Interviewer: The target is a DUF2508 domain-containing protein from unclassified Candidatus Epulonipiscium, possibly a single domain of it: MFLDIFKRRKEKKQSIEAQILSEEVSKVQEKLAATLCQFEDTTDHELLDYYTYYYKANEIRHTYLMRKLKEVYYK

The starting binder is a nanobody of 115 residues: QLQLVESGGGLVQAGGSMRLSCAASRNDDNTLMGWHRQAPGKQRELVAKILFIVITYADSVKGRFTISRDNTKNTVYLQMNSLKVEDTAVYYCAALVTENFRKYWGQGTQVTVSS

Predicted structure:
């Protein structure tokens, strides 16, 4: 009984963490897609530079979140 | 240096279905892949695009067309159902590669919908 309580608490924590990370991944993926749409619709050189940097910054965040999500499932 | 090769086009009757394939020399979730089309005398227009799980469709094809990708085969598909004569066009595969932010186009494949 006591071990079952610890096991259920740990599994619930993993599920909540995975859900939070999955939601953050989805938001970053939508941001990445939207940024590429803005890049395709823009001809201004300064805005193109801005979207390039903005995309790369969020790509780093996306890579970080994907690694954290993988760690939740494979620890 | 990305190469795109379309296949699957041809002649189909209105109301019919057709699936286009676009094989890429390399492909991953970080490449914005899509389909555009150009009817005679018209400008090229977006049909569908996909990045990760984010999909966008032109209003004129929503509910009839489905884009999907198989990264293990470096291939993007366009399933076209309930085809109309207005869907007649040359269909082009396109990719925006995020390493260099360059857009690449396939050669195009003709889709003709007869009444």
């Amino acid at each position: 009984m006591f071990l079952d309580i610890f096991k259920r608490r740990k599994e619930k924590k993993q599920s909540i963490e995975a859900q939070i990370l999955s939601e953050e991944v989805s938001k970053v993926q939508e941001k990445l897609a939207a940024t590429l749409c803005q890049f395709e619709d823009t001809t201004d050189h300064e805005l193109l530079d801005y979207y390039t940097y903005y995309y790369k910054a969020n790509e780093i965040r996306h890579t970080y979140l994907m690694r954290k999500l993988k760690e939740v499932y494979y620890k | 240096q990305l190469q795109l090769v379309e296949s699957g086009g041809g002649l189909v009757q209105a109301g019919g279905s057709m699936r286009l394939s676009c094989a890429a020399s390399r492909n991953d979730d970080n490449t914005l892949m899509g389909w555009h089309r150009q009817a005679p005398g018209k400008q090229r227009e977006l049909v569908a695009k996909i990045l990760f799980i984010v999909i966008t469709y032109a209003d004129s094809v929503k509910g009839r067309f489905t884009i999907s990708r198989d990264n293990t085969k470096n291939t993007v598909y366009l399933q076209m159902n309930s085809l109309k004569v207005e869907d007649t066009a040359v269909y082009y595969c396109a990719a925006l590669v995020t390493e260099n932010f360059r857009k690449y186009w396939g050669q195009g494949t003709q889709v003709t919908v007869s009444s």

Where do they meet?

Designer: On a helical surface of the target, where L32, A33, L36, F39 and Y55 offer nonpolar packing alongside polar Q29 and acidic E40 and E59. All three of the nanobody's binding loops, CDR1 to CDR3, take part. Numbering runs sequentially along each chain and follows no antibody scheme. The structures, and every verdict on whether binding rises, falls or holds, are computed rather than measured.

Interviewer: Before I put L96→F on the order sheet, does it hurt binding?

Designer: Yes, predicted binding suffers. The binder's L96, in CDR3, rests against target L36, F39 and E40. Phenylalanine yields no reliable bound structure, so I can only infer that a rigid ring fits less well than branched leucine. The starting design remains the current lead.

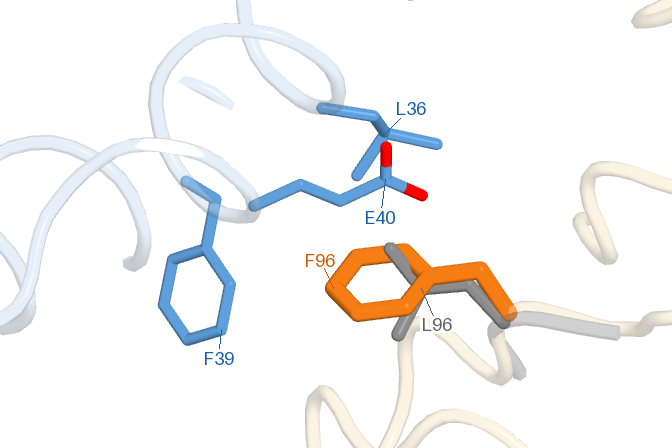
L96→F near target L36, F39 and E40, with the old side chain gray, the new one orange and target residues blue. In every panel, a dashed line is a polar contact in that particular model; the text counts only contacts that most of the models share.

Interviewer: Will the target be bound less tightly after F101→Y?

Designer: Yes, less tightly, by prediction. F101 in CDR3 nestles among target L36, F39, T52 and Y55. Tyrosine adds only a hydroxyl, yet the binding geometry becomes uncertain. That polar group may be hard to accommodate in such nonpolar surroundings, and phenylalanine stays.

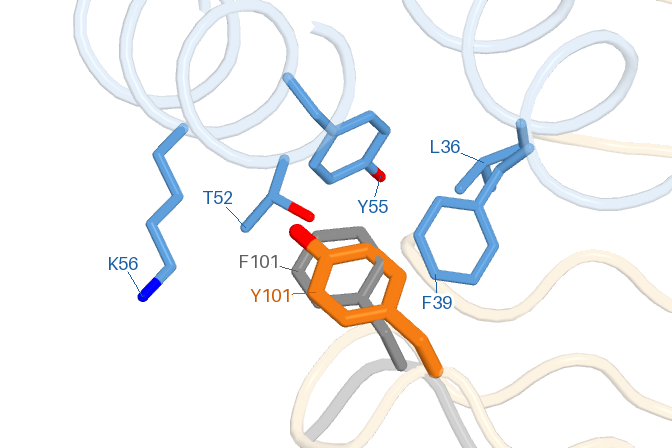
F101→Y with target L36, F39, T52, Y55 and K56.

Interviewer: Does the binder's L32→R variant still hold on as well as before?

Designer: Yes, and it is predicted to hold far better. The leucine in CDR1 touches only target L36. Arginine keeps that packing and adds a salt bridge to target E40, while the binder's K49 loses its own bridge there. A long carbon stem with a polar tip seems well suited to a hydrophobic residue beside an acid. This design becomes the current lead.

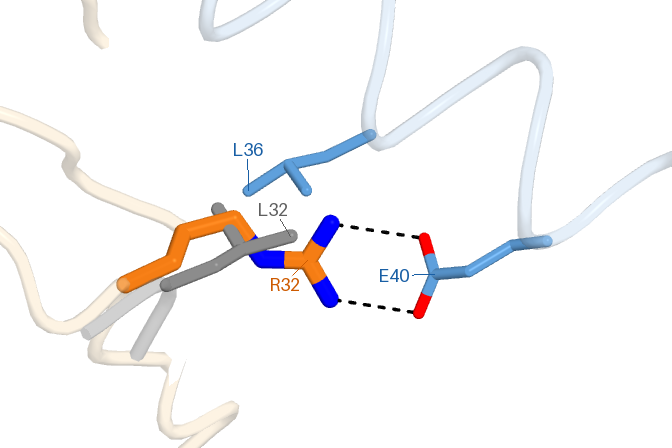
The binder's L32→R with target L36 and E40.

Interviewer: With V54→Y, would the binder grip the target more firmly?

Designer: No, less firmly in the model. V54 in CDR2 lies against target Q29, E30 and A33. Tyrosine keeps those contacts and hydrogen bonds to the backbone of target S26, and the binder's K49 regains its bridge to E40. These contacts don't explain the decline. Valine is retained.

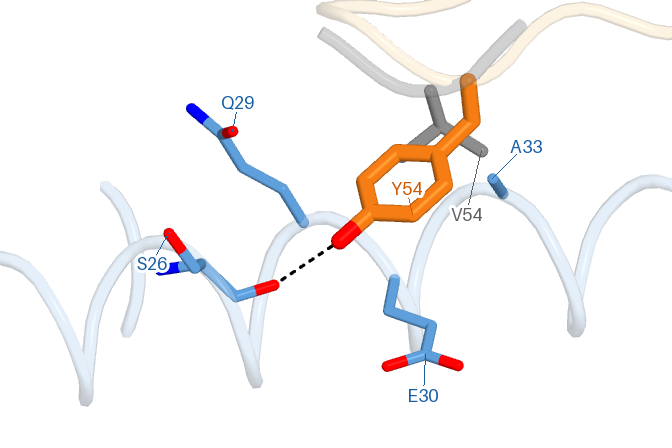
V54→Y with target S26, Q29, E30 and A33.

Interviewer: Should I expect R32→W to boost binding?

Designer: No, expect a steep decline. Arginine engages target L36 and E40, whereas the tryptophan design cannot be placed with confidence. Its broad, stiff ring probably cannot combine that packing with a polar reach to the acid. Arginine stays.

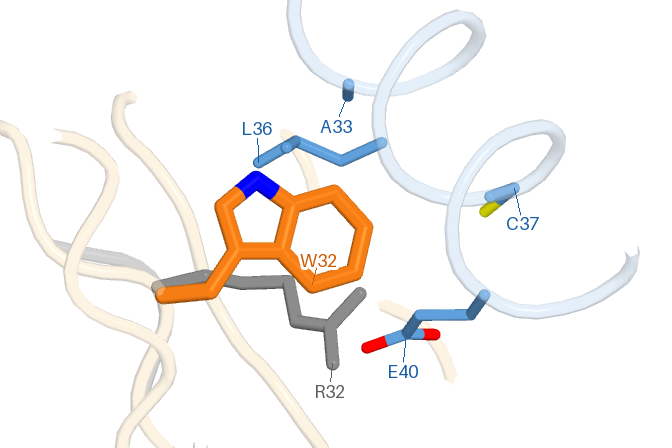
R32→W with target A33, L36, C37 and E40.

Interviewer: Does the K103→Y design bind more tightly or more loosely than the current lead?

Designer: Neither; it is predicted to bind about as well. K103 in CDR3 forms a salt bridge with target E40. Tyrosine instead leans on that glutamate and hydrogen bonds to it, and the bridge from the binder's K49 returns. It looks like an even exchange, and the edit is not carried forward.

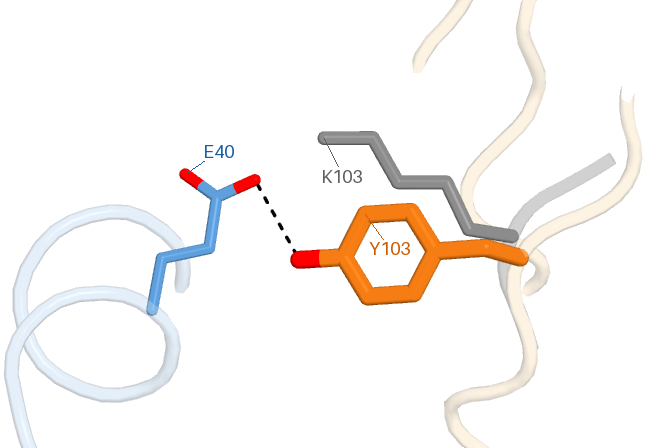
K103→Y with target E40.

Interviewer: Before I order L96→W, does it hurt binding?

Designer: Yes, computed binding suffers badly. In the current lead, L96 packs against target L36, and with tryptophan no dependable complex emerges. As with phenylalanine, an aromatic ring may be too bulky here, so leucine remains.

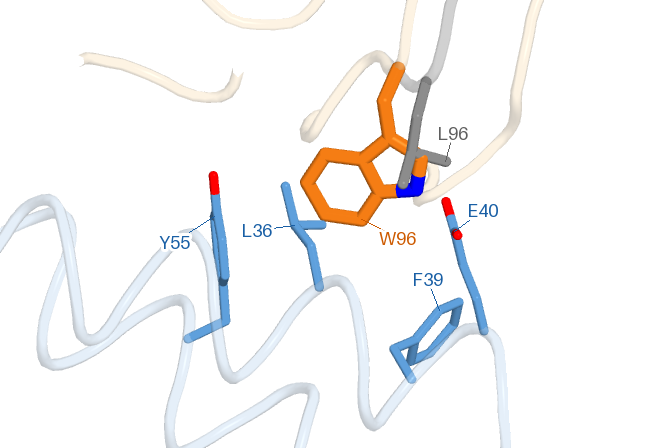
L96→W with target L36, F39, E40 and Y55.

Interviewer: Will the target be held less tightly after R32→G?

Designer: Yes, far less tightly, the prediction says. Glycine has no side chain to cover target L36 or reach E40, and how this design would sit is unresolved. It may also make the loop floppier. The current lead stands.

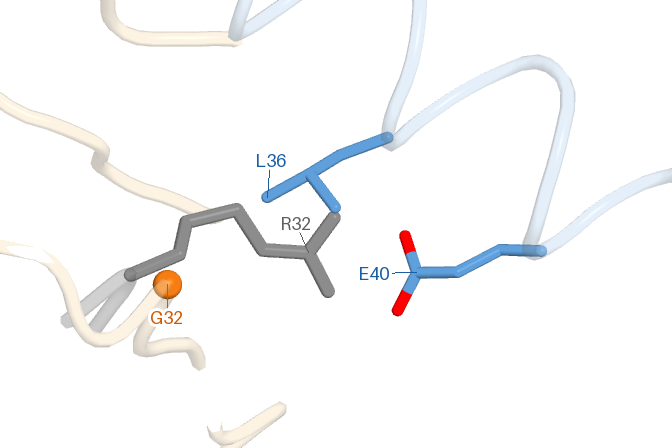
R32→G with target L36 and E40.

Interviewer: Does the R32→Q variant hold onto the target as well as before?

Designer: Yes, about as well in the model. Glutamine still packs against target L36 and replaces the salt bridge to E40 with a hydrogen bond, while the binder's K49 resumes its bridge. I infer that position 32 needs a flexible stem and a hydrogen bond donor, with charge optional, at least when K49 can supply it. The current lead keeps arginine.

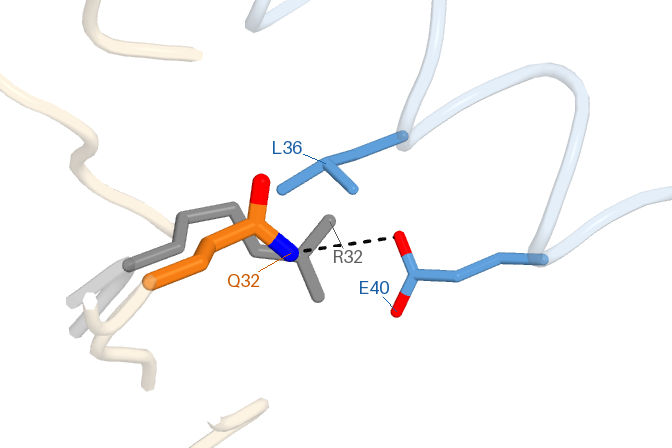
R32→Q with target L36 and E40.

Interviewer: Would K103→L give the binder a firmer hold?

Designer: No, the predicted hold is about as firm as before. Leucine gives up the salt bridge to target E40 and makes no lasting contact of its own. That bridge appears dispensable, perhaps because the binder's R32 already pairs with the same acid. Lysine stays in place.

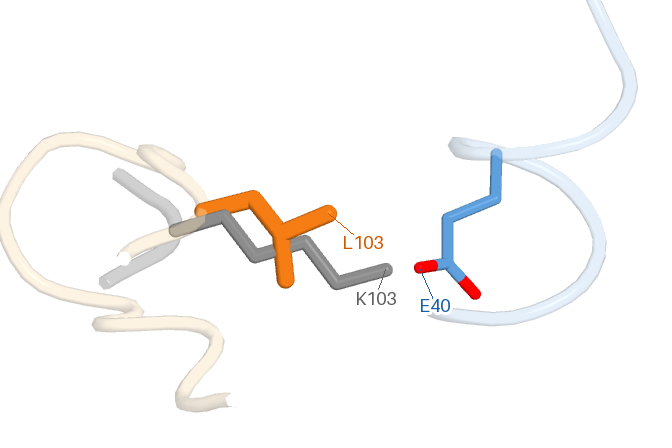
K103→L with target E40.

Interviewer: Is V54→H likely to boost binding?

Designer: No, expect a decline. Histidine keeps valine's contacts with target E30 and A33 but loses Q29. Tyrosine keeps Q29 and also does worse, so the shared reason may be that compact valine sits against this helix better than a ring does. Valine remains.

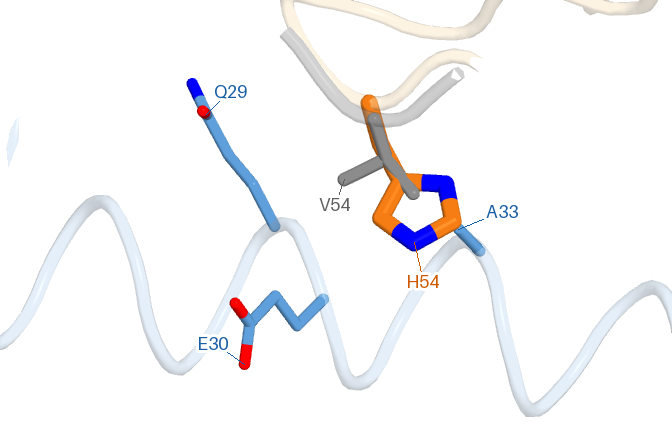
V54→H with target Q29, E30 and A33.

Interviewer: Does N30→G make binding tighter or looser than in the current lead?

Designer: Neither; computed binding is about the same. N30 in CDR1 hydrogen bonds to target E59, while glycine only grazes target Y55. The bond seems to add little, as often happens when water can satisfy both partners. The edit is not kept.

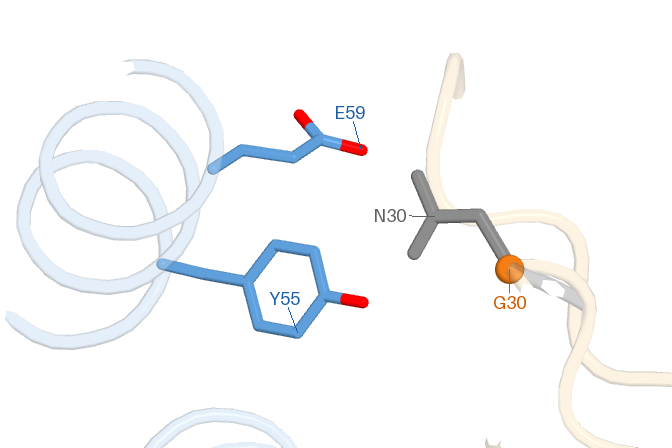
N30→G with target Y55 and E59.

Interviewer: If L96→N goes on the order sheet, does binding suffer?

Designer: Yes, the predicted loss is large. Leucine offers target L36 a nonpolar surface, while asparagine leaves no trustworthy bound arrangement. It is close to leucine in size, so the likely cost is burying a polar amide against a hydrophobic neighbour. Leucine is retained.

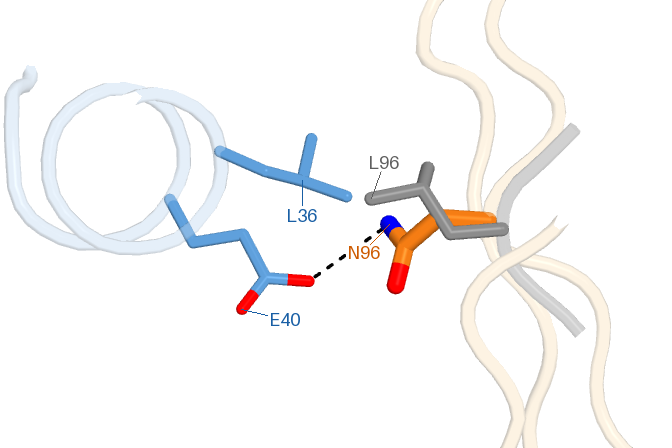
L96→N with target L36 and E40.

Interviewer: Will the target be bound less tightly after L96→G?

Designer: Yes, much less tightly by computation. The side chain that meets target L36 is gone, and the model settles on no convincing complex. Since larger, polar and smaller replacements all lose, both leucine's shape and its hydrophobicity appear to matter. The current lead is unchanged.

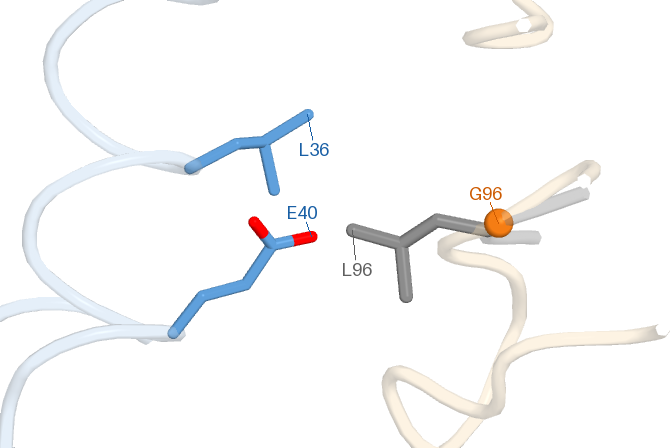
L96→G with target L36 and E40.

Interviewer: Does the F52→Y variant still hold on as well as the current lead?

Designer: Yes, and it is predicted to do better. In CDR2, either ring lies against target Q29, L32 and H62. Elsewhere, the binder's N30 loses its hydrogen bond to target E59. The added hydroxyl may suit this partly polar patch, though these contacts alone don't account for the gain. This design is now the current lead.

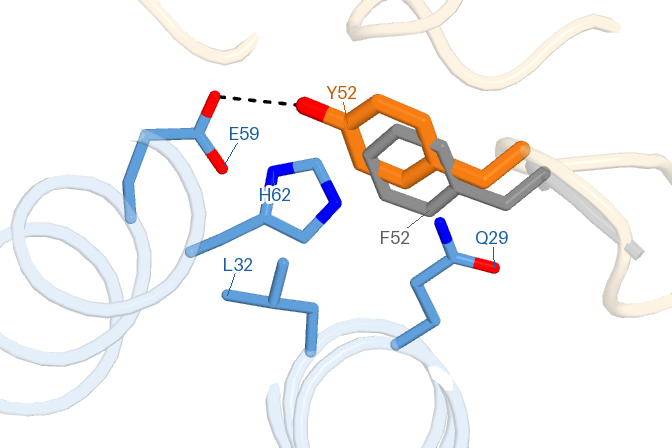
F52→Y with target Q29, L32, E59 and H62.

Interviewer: With I53→S, would the binder hold the target more firmly?

Designer: Yes, more firmly, according to the prediction. I53 in CDR2 only brushes target S26 and Q29. With serine, the position makes a backbone hydrogen bond to Q29. A small polar residue may let the loop settle closer while removing an underused hydrophobic group. The edit is kept.

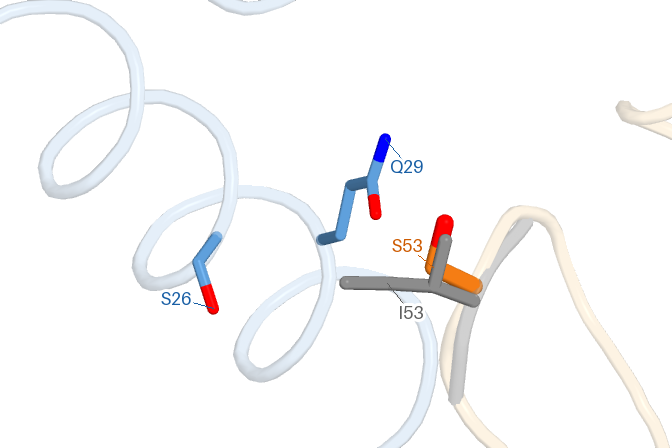
I53→S with target S26 and Q29.

Interviewer: Which design ranks best overall?

Designer: The one carrying L32→R/F52→Y/I53→S, which is predicted to bind far better than the start: QLQLVESGGGLVQAGGSMRLSCAASRNDDNTRMGWHRQAPGKQRELVAKILYSVITYADSVKGRFTISRDNTKNTVYLQMNSLKVEDTAVYYCAALVTENFRKYWGQGTQVTVSS

Its interface is modelled with confidence. In this complex the binder's Y52 also hydrogen bonds to target E59, which may help explain the preference for tyrosine.

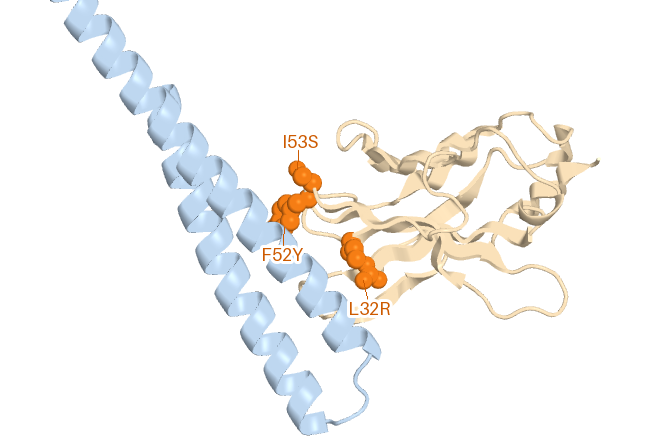
The whole final complex, with the target pale blue, the binder pale orange and the side chains that differ from the start as orange spheres.

Interviewer: So what does this target want from a binder?

Designer: The predictions favor nonpolar packing around target L36, supplied by the binder's L96, T98, F101 and the stem of R32, together with a polar partner for target E40. Binder position 32 serves both needs as arginine or glutamine, whereas leucine, tryptophan and glycine do far worse. In CDR2, the best design has L51 against target L32 and A33, and the comparisons favor tyrosine at 52, serine at 53 and compact valine at 54. Binder positions 30 and 103 look more forgiving.

The predictions argue against rings at binder position 54, an added hydroxyl at 101, and aromatic, polar or missing side chains at 96. They favor matching each group to its surroundings: the same phenylalanine-to-tyrosine edit helps at 52, within reach of target E59, and hurts at 101, in the hydrophobic cluster.